# Mutating a minibinder at the strand edges of a DUF4097 protein

The binder covers two neighboring β-strands and their adjoining loops near the C-terminus of the target, a DUF4097 family beta strand repeat-containing protein from Halorubrum ezzemoulense. This surface offers exposed backbone for hydrogen bonding, a few hydrophobic side chains, and a border of threonines, serines and acidic residues. All structures here are models, and every effect on binding is a prediction drawn from them.

Target: MSSPDWAGQRLSRRNLLGACIAAGTATLAGCTSGSLEAETTVTREYDGTDISEINVQGVNGDIAIRDTQRETIQLNGTKRAASEDDLERITLQADQSDDRLSLTVDTEDSGFLPFGSSPLQMDLTLTVPEGLHLTAEGMNGDVDIETSGAESVTADTTNGDITLLASELVEDRHHKR

Starting binder: PRVIVIFPDGSHVEKLRVIASGEKYLREEFYVYLNDDRPLYFAKIEMLDDENRIRVELWRLRR

Structure prediction before any mutation:
């Protein structure tokens, strides 16, 4: 009977100013007025109980993924662009088909100017359940994955570094010693 | 660009791509063991020859 209403990525659903949560997120006022640099944050949460595979594709920006004991998939993204209008050229698409969640950053600006006079950037940080197949594909940015329980990890990037930390696996429930 | 993979026992594999060296393709595959005779992971590191990309795969085999 309730009407779910979420603003998607277009304009954070009011995650800011006045009654915003703690870490103020008045991003547009962060650096300068308007024409120089604009920033906004995106927070998404997905149900992970039916997901066995997550695919993340970025363009400009870093991708960080960590797993832990949980049932939800949390994404925190930071969009950066030269202006507030340019922030709308950065979108995060989420598509779930069967047991696969695909998260793709789309940028509309093809970089008509080969230098970074108007860059479109989005950094992504995900916290996901253990036991998944994780794929992160960056292009201009680093990929950092820390896993204690993933079934598989695939990471690639064109211009950036890859750091993969395979930490201690979940200890068994009682350690027969 | 650099790839570093760190395993639970603190060991690591590090690869650095040097484009000017003429090395266009690298593929390393190996098993990782942790206090056991059975492999825990299968790892694959590639530097793809017709793209300037690096790729790492890690597959959990047991536990």
């Amino acid at each position: 009977m309730s009407s779910p209403d979420w603003a998607g990525q277009r304009l954070s659903r009011r995650n800011l100013l006045g009654a915003c949560i703690a870490a103020g997120t008045a991003t547009l006022a962060g650096c300068t007025s308007g024409s120089l640099e604009a920033e906004t944050t995106v927070t998404r949460e997905y149900d992970g109980t039916d997901i066995s595979e997550i695919n993340v594709q970025g363009v400009n920006g870093d991708i960080a993924i960590r797993d832990t004991q949980r049932e939800t998939i949390q994404l925190n993204g930071t969009k950066r662009a030269a202006s507030e209008d340019d922030l709308e050229r950065i979108t995060l698409q989420a598509d779930q088909s069967d047991d696969r969640l695909s998260l793709t950053v789309d940028t509309e600006d093809s970089g008509f100017l080969p230098f970074g006079s108007s860059p479109l950037q989005m950094d992504l940080t995900l916290t996901v359940p253990e036991g998944l197949h994780l794929t992160a594909e960056g292009m201009n940015g680093d990929v950092d994955i820390e896993t204690s329980g993933a079934e598989s990890v695939t990471a690639d990037t064109t211009n950036g570094d890859i750091t993969l930390l395979a930490s201690e696996l979940v200890e068994d429930r009682h350690h027969k010693r | 660009p650099r790839v570093i993979v760190i395993f639970p026992d603190g060991s690591h594999v590090e690869k650095l791509r040097v484009i000017a060296s003429g090395e266009k393709y690298l593929r390393e595959e190996f098993y990782v063991y942790l206090n056991d005779d059975r492999p825990l992971y299968f790892a694959k590191i590639e530097m793809l020859d017709d793209e300037n990309r690096i790729r790492v795969e890690l597959w959990r085999l047991r536990r």

The binder's first strand pairs with target Ile162 to Ala166, and its fifth with target Glu151 to Thr157. The binder has 63 residues, so higher numbers always belong to the target. Each round mutates the working design, the best so far, and is compared with it.

## Round 1: I54S

Binder Ile54, in the fifth strand, makes a backbone hydrogen bond to target Thr157 and packs against Thr157 and Ile162. With serine, predicted binding is stronger, and I54S enters the working design. Ser54 keeps the backbone bond and the Ile162 contact, while binder Val3 now reaches Ile162 too. A smaller side chain may let both binder strands settle around that isoleucine.

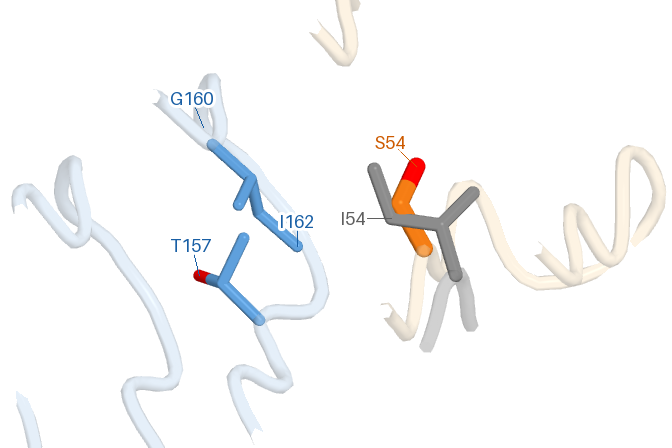
I54S, with the old side chain in gray, the new one in orange, and target Thr157, Gly160 and Ile162 in blue. Only one of the repeated predictions is pictured each time, with dashes for its possible hydrogen bonds; some don't hold up in repeat predictions, and the text doesn't count them.

## Round 2: I4T and R60Y

Binder Ile4 pairs with the backbone of target Ile162 and Leu164 and rests on Thr163, while Arg60 pairs with and packs against Glu151. The double mutant ranks about level and is set aside. Thr4 loses the Thr163 contact, Tyr60 adds Leu169, and the backbone bonds all survive. The two changes could be neutral or could cancel.

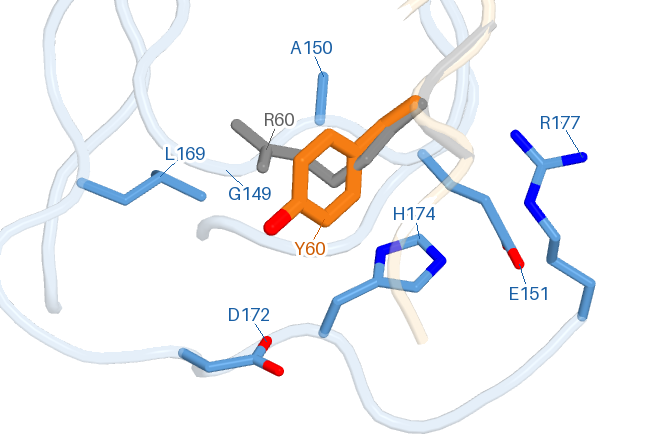
R60Y with nearby target residues, including Glu151 and Leu169.

## Round 3: E51P

Binder Glu51, in a loop, only grazes target Thr158. Proline leaves predicted binding essentially unchanged and is not kept. Its ring does pack on Thr158, but this peripheral contact seems to be worth little.

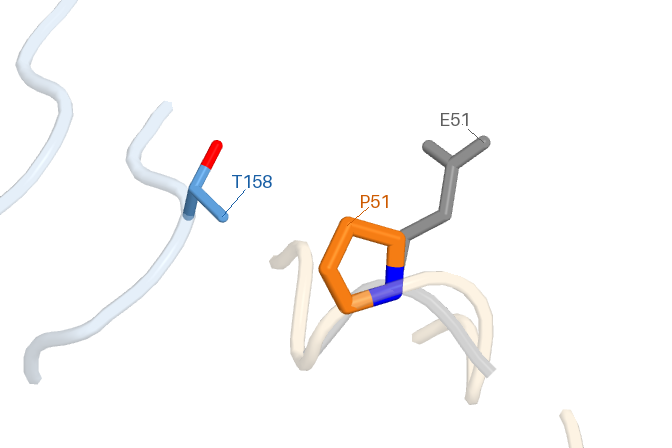
E51P beside target Thr158.

## Round 4: Y41S and E51L

Binder Tyr41, in the fourth strand, packs on target Ala166, and Glu51 brushes Thr158. The calculation strongly disfavors the pair, which is dropped. The binder has no reliable placement, so new contacts cannot be read. Losing the large ring is a plausible cause, though this round cannot separate the mutations.

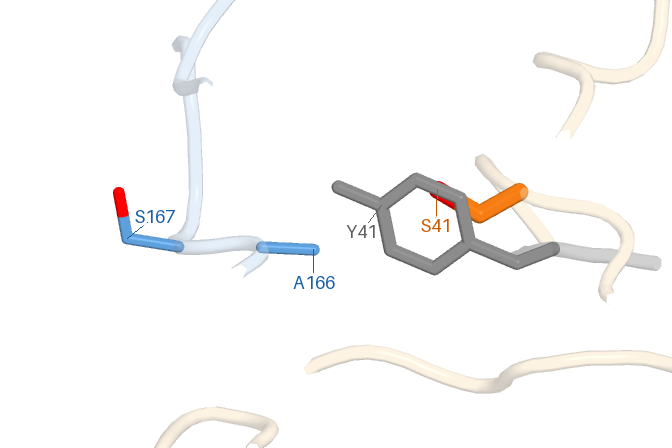
Y41S with target Ala166 and Ser167.

## Round 5: R53N and R60K

Binder Arg53 forms a salt bridge with target Asp156, and Arg60 lies against Glu151. Together these mutations are predicted to diminish binding, so both arginines stay. Lys60 preserves the Glu151 contacts, but Asn53 only skims the target, and binder Asn52 loses a hydrogen bond to Asn159. I suspect the lost salt bridge, since asparagine is short and neutral, but neither mutation is tested alone.

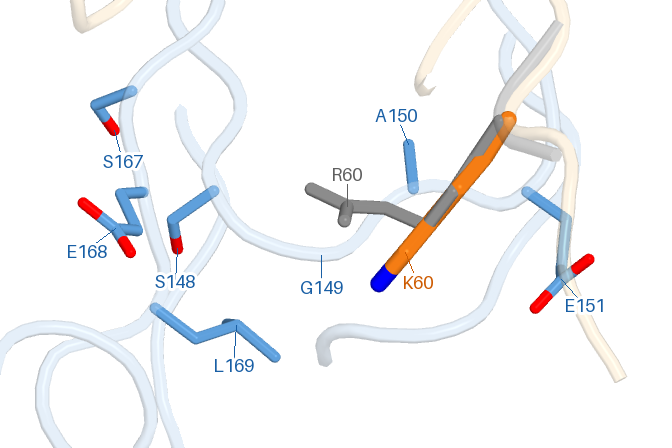
R60K with the target residues around it, including Ser148, Glu151 and Leu169.

## Round 6: V3I and R60Y

Binder Val3 touches target Ile162, and Arg60 contacts Glu151. The predicted effect is neutral, and the working design stands. Ile3 meets the same partner as valine, and Tyr60 again reaches Leu169 with no evident benefit.

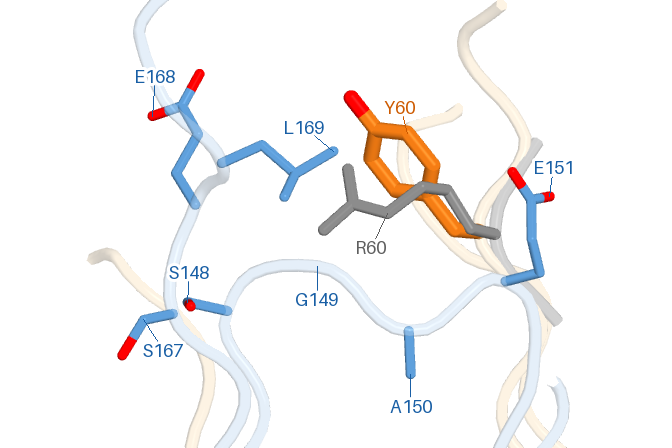
R60Y among target residues including Ala150, Glu151 and Leu169.

## Round 7: Y41T

Binder Tyr41, which covers target Ala166, now changes alone. Threonine ranks far lower and is discarded. Again the complex cannot be modeled with confidence. Threonine retains a hydroxyl but lacks the ring's reach and breadth, which may be needed to cover Ala166 or to support the binder's own fold.

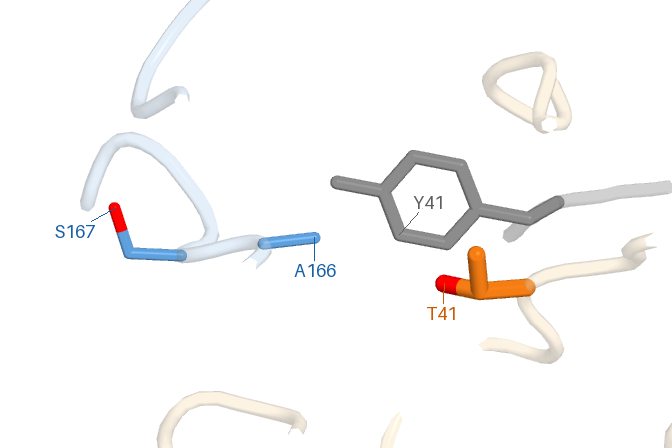
Y41T near target Ala166 and Ser167.

## Round 8: I4H and G10D

Binder Ile4 pairs with target Ile162 and Leu164 and packs on Thr163; Gly10, in a loop, has no stable partner. This combination is predicted to boost binding, and both mutations join the working design. His4 retains isoleucine's contacts, and Asp10 makes no persistent ones. Elsewhere, binder Phe7 gains Ala166 and Leu34 gains Glu168, while Val3 leaves Ile162 and Pro8 leaves Ala166. The benefit may lie in this repacking, but it cannot be assigned to either mutation.

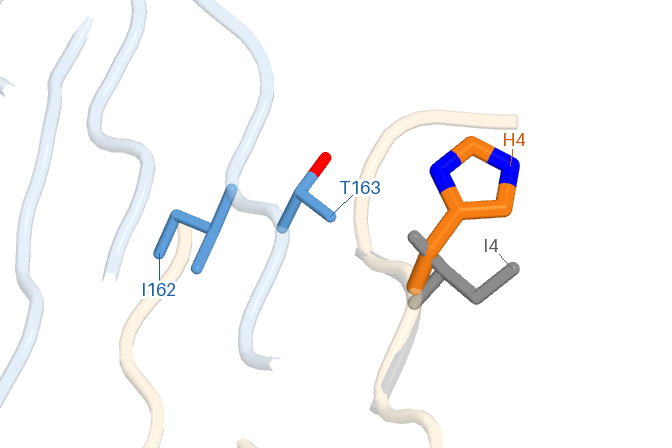
I4H beside target Ile162 and Thr163.

## Round 9: D9I

Binder Asp9 is a loop residue with no lasting target contact. Isoleucine is neither favored nor disfavored and is not adopted. The binder shifts, but Ile9 also lacks a steady partner, so its hydrophobic surface apparently has nothing to bury against.

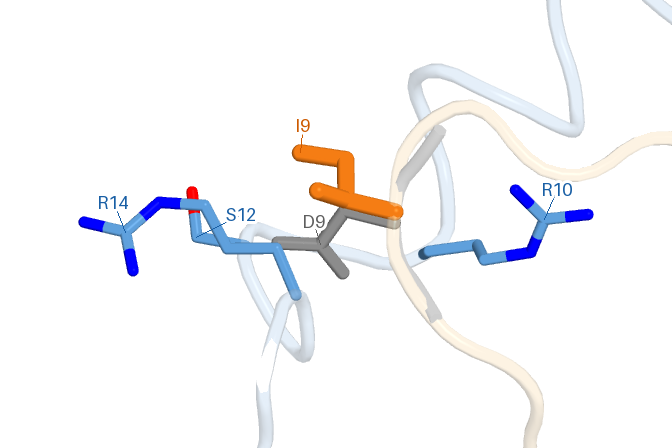
D9I with target Arg10, Ser12 and Arg14, the old binder superposed on the new pose.

## Round 10: Y41F

In the working design, binder Tyr41 packs on target Ala166 and hydrogen-bonds to the Ser167 backbone. Phenylalanine ranks about the same, so tyrosine remains. Phe41 keeps the packing without the hydrogen bond. The pose shifts, and binder Arg60 picks up Gly149 and bonds to the backbone of Ala150 and Ser167, perhaps compensating. Set beside serine and threonine, this suggests that the ring matters more than the hydroxyl.

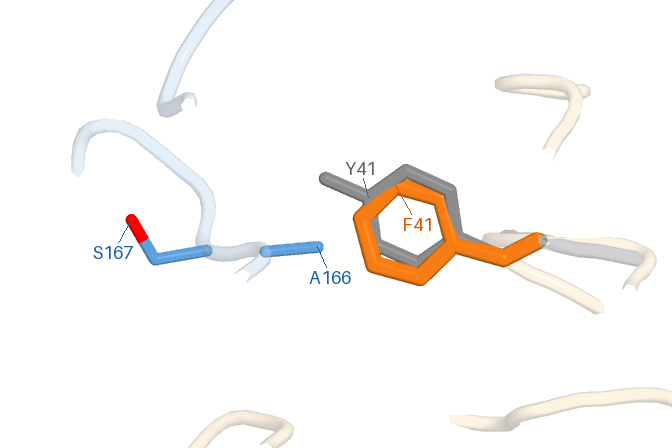
Y41F with target Ala166 and Ser167, the old binder overlaid on the new pose.

## Round 11: L16E and W59H

Binder Leu16, in the second strand, makes no regular target contact, while Trp59 lies on Ser152. Predicted binding is weaker, and the pair is dropped. Glu16 finds no partner, and the smaller His59 hardly reaches Glu151 and Ser152. Binder His4 loses Thr163, although Ser54 packs on Ile162. Reduced cover over Ser152 could be responsible, as could a new charge unsettling the binder's fold.

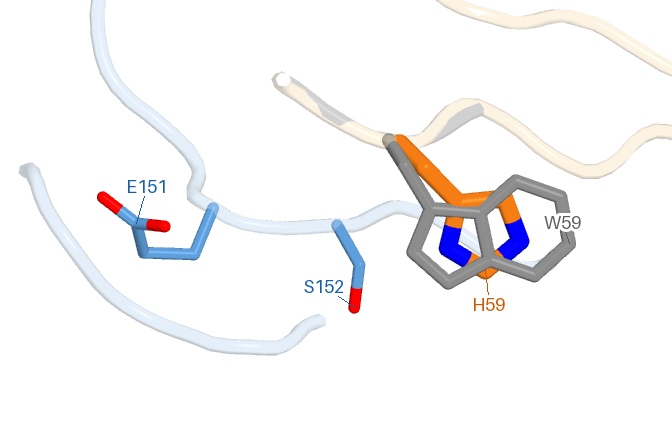
W59H next to target Glu151 and Ser152.

## Round 12: K15E

Binder Lys15, also in the second strand, has no consistent contact with the target. Reversing its charge has no clear predicted effect, and lysine stays. Glu15 is equally unengaged, probably too distant for its charge to matter.

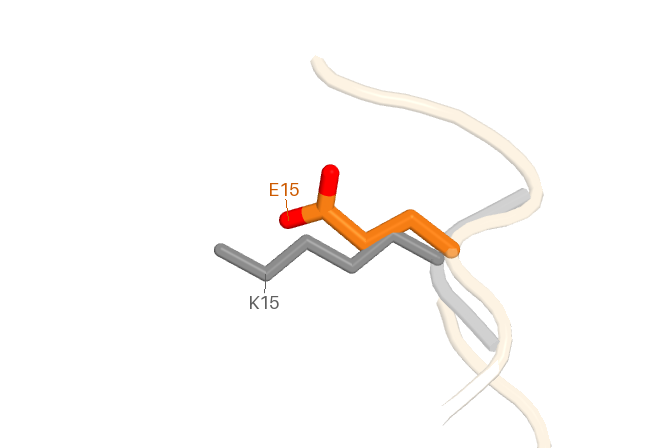
K15E, the old binder laid over the new pose, with no target residue close enough to draw.

## Round 13: N52Q

Binder Asn52 begins the fifth strand, bonding to target Asn159 through both backbone and side chain. Glutamine ranks alongside the working design and is not retained. Gln52 loses both bonds and only brushes Thr157 to Asn159, while binder Ser54 packs on Ile162. These bonds seem dispensable, perhaps because water can replace them at the strand's end.

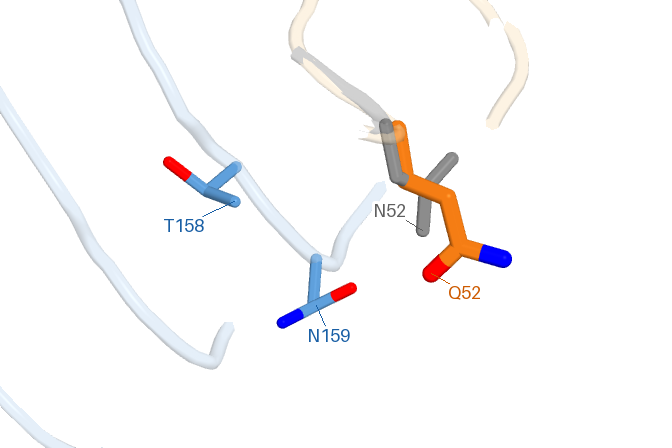
N52Q near target Thr158 and Asn159.

## Round 14: V56M

Binder Val56 pairs with target Ala155 and packs on Ile162. With methionine, predicted binding holds steady, and valine is kept. Met56 also reaches Leu164, and in a shifted pose binder Val3 and Ser54 touch Ile162 and Pro8 touches Ala166. The extra packing may be offset by the cost of ordering a flexible side chain.

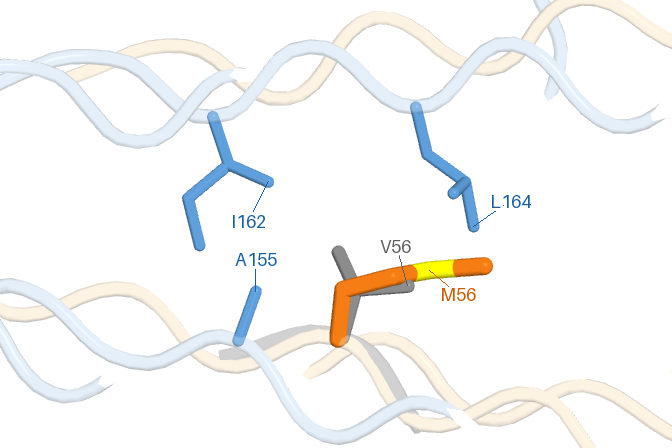
V56M with target Ala155, Ile162 and Leu164, the old binder superposed on the new pose.

## Round 15: S54G

Binder Ser54 holds target Thr157 through a backbone hydrogen bond. The calculation is indifferent to glycine, so serine stays. The bond persists, and binder Val3 regains Ile162. This suggests that serine's earlier advantage comes from its small size rather than its hydroxyl.

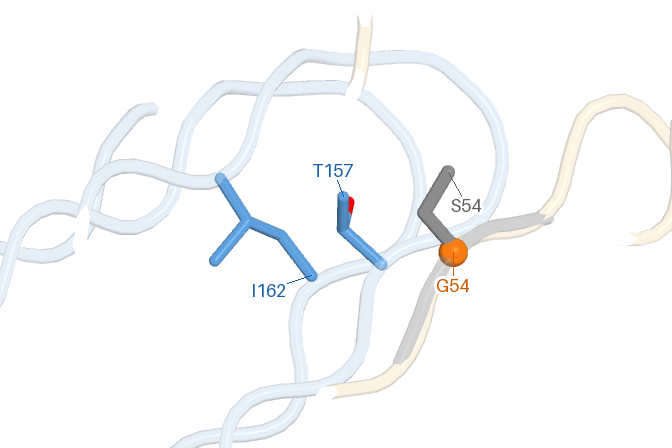
S54G with target Thr157 and Ile162, the old binder overlaid on the new pose.

## Round 16: P8L

Binder Pro8, just past the first strand, rests on target Ser167. Leucine brings no appreciable change in rank and is set aside. Leu8, which has the backbone NH that proline lacks, pairs with Ala166 and Glu168 and packs on Leu165 and Ser167. Binder Ser54 also touches Ile162. However, binder Asp10 now lies close to Glu168, and their repulsion may cancel the gains.

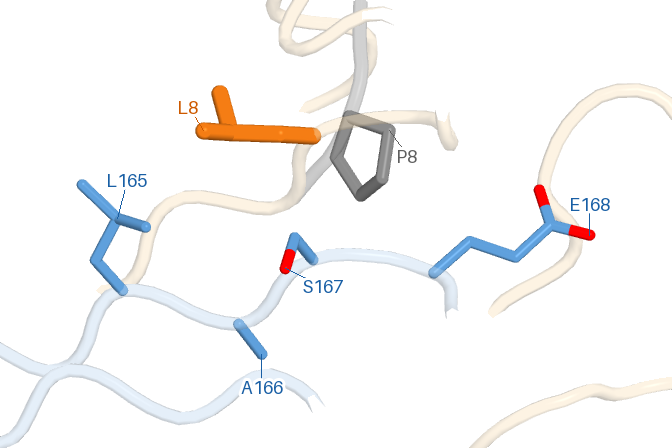
P8L along target Leu165, Ala166, Ser167 and Glu168.

## Round 17: V5Y

Binder Val5, in the first strand, packs against target Leu164. The predicted effect of tyrosine is negative, and valine remains. Tyr5 touches the same leucine, so the contacts alone do not explain the drop. A bulky ring may fit poorly where binder Leu58 also meets Leu164.

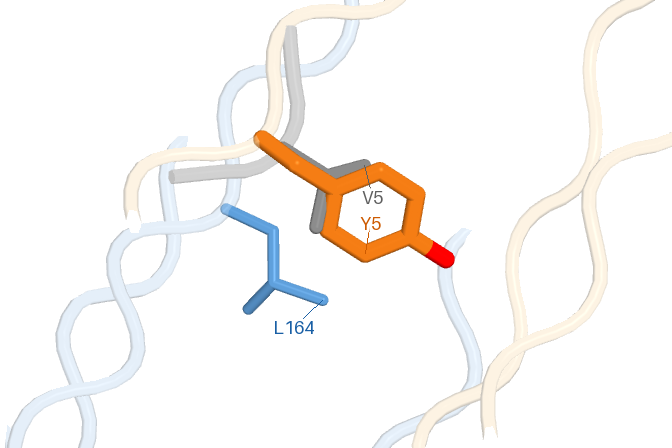
V5Y against target Leu164.

## Round 18: P1R

Binder Pro1 makes only glancing contact with target Asp161. Arginine ranks much the same and is not carried forward. It forms no stable salt bridge, possibly because the terminus is mobile. Meanwhile binder Ser54 gains Ile162 and His4 loses Thr163.

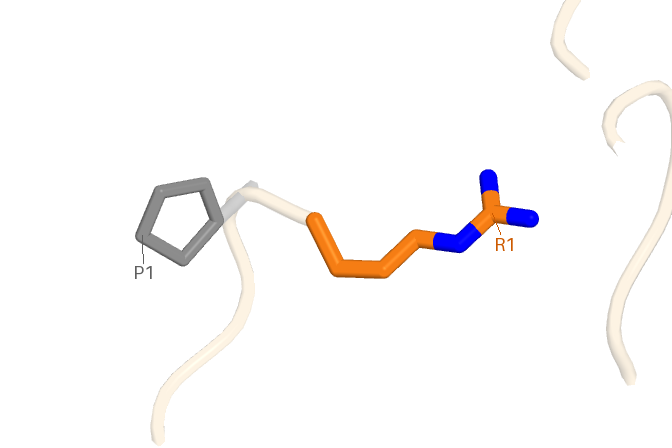
P1R, with no target residue near enough to draw.

## Round 19: L48F

Binder Leu48, in the fourth strand, has no sustained target contact. Phenylalanine is favored by the calculation and enters the working design. Phe48 makes no steady contact either, but the pose shifts. The contacts leave the gain unexplained, though altered packing within the binder might reposition its strands.

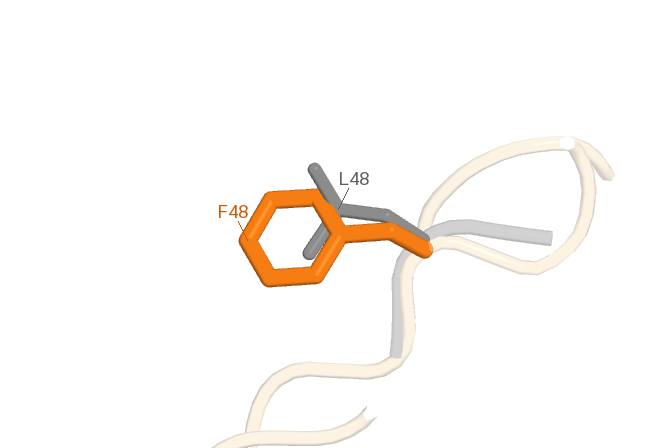
L48F, the old binder laid over the new pose, with no target residue within drawing range.

## The final design

The best design carries I4H, G10D, L48F and I54S. It ranks far higher than the start, and its interface is modeled with confidence.

Final binder: PRVHVIFPDDSHVEKLRVIASGEKYLREEFYVYLNDDRPLYFAKIEMFDDENRSRVELWRLRR

Both strand pairings remain. Around them, binder Arg53 and Arg55 form salt bridges with target Asp156, Arg63 with Glu151, and Asp10 with Arg173.

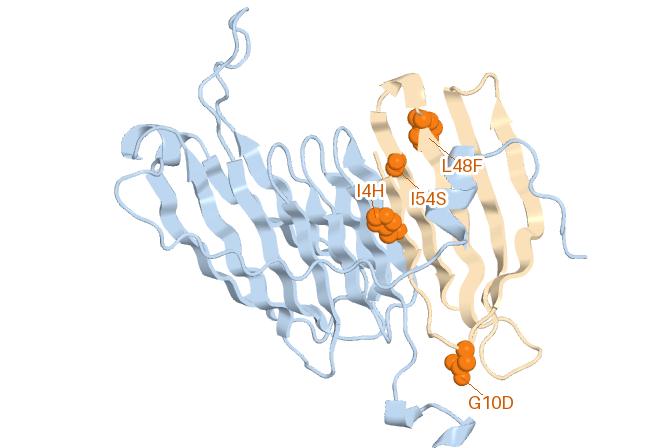
The final complex, with the target in pale blue, the binder in pale orange, and side chains that differ from the start as orange spheres.

## What this target wants from a binder

The predictions favor two paired strand edges, with binder residues 2, 4 and 6 bonding to the backbone of target Ile162 to Ala166, and 54, 56, 58 and 60 to that of Glu151 to Thr157. Between them, target Ile162 and Leu164 suit moderate aliphatic side chains, as in binder Val5, Val56 and Leu58. Position 56 tolerates methionine, but tyrosine at 5 is disfavored, and 54 does best small.

The clearest preference is for an aromatic ring at binder position 41, over target Ala166; small polar residues there are best avoided. Arg53 facing Asp156 and Trp59 over Ser152 look worth keeping, though each is changed only in a pair. His4 and Asp10 are likewise supported only together, while Phe48 is favored alone, apparently indirectly. Charge changes at binder positions 1, 9 and 15, and extra contacts from 8, 51 and 60, bring no predicted gain in the variants tried.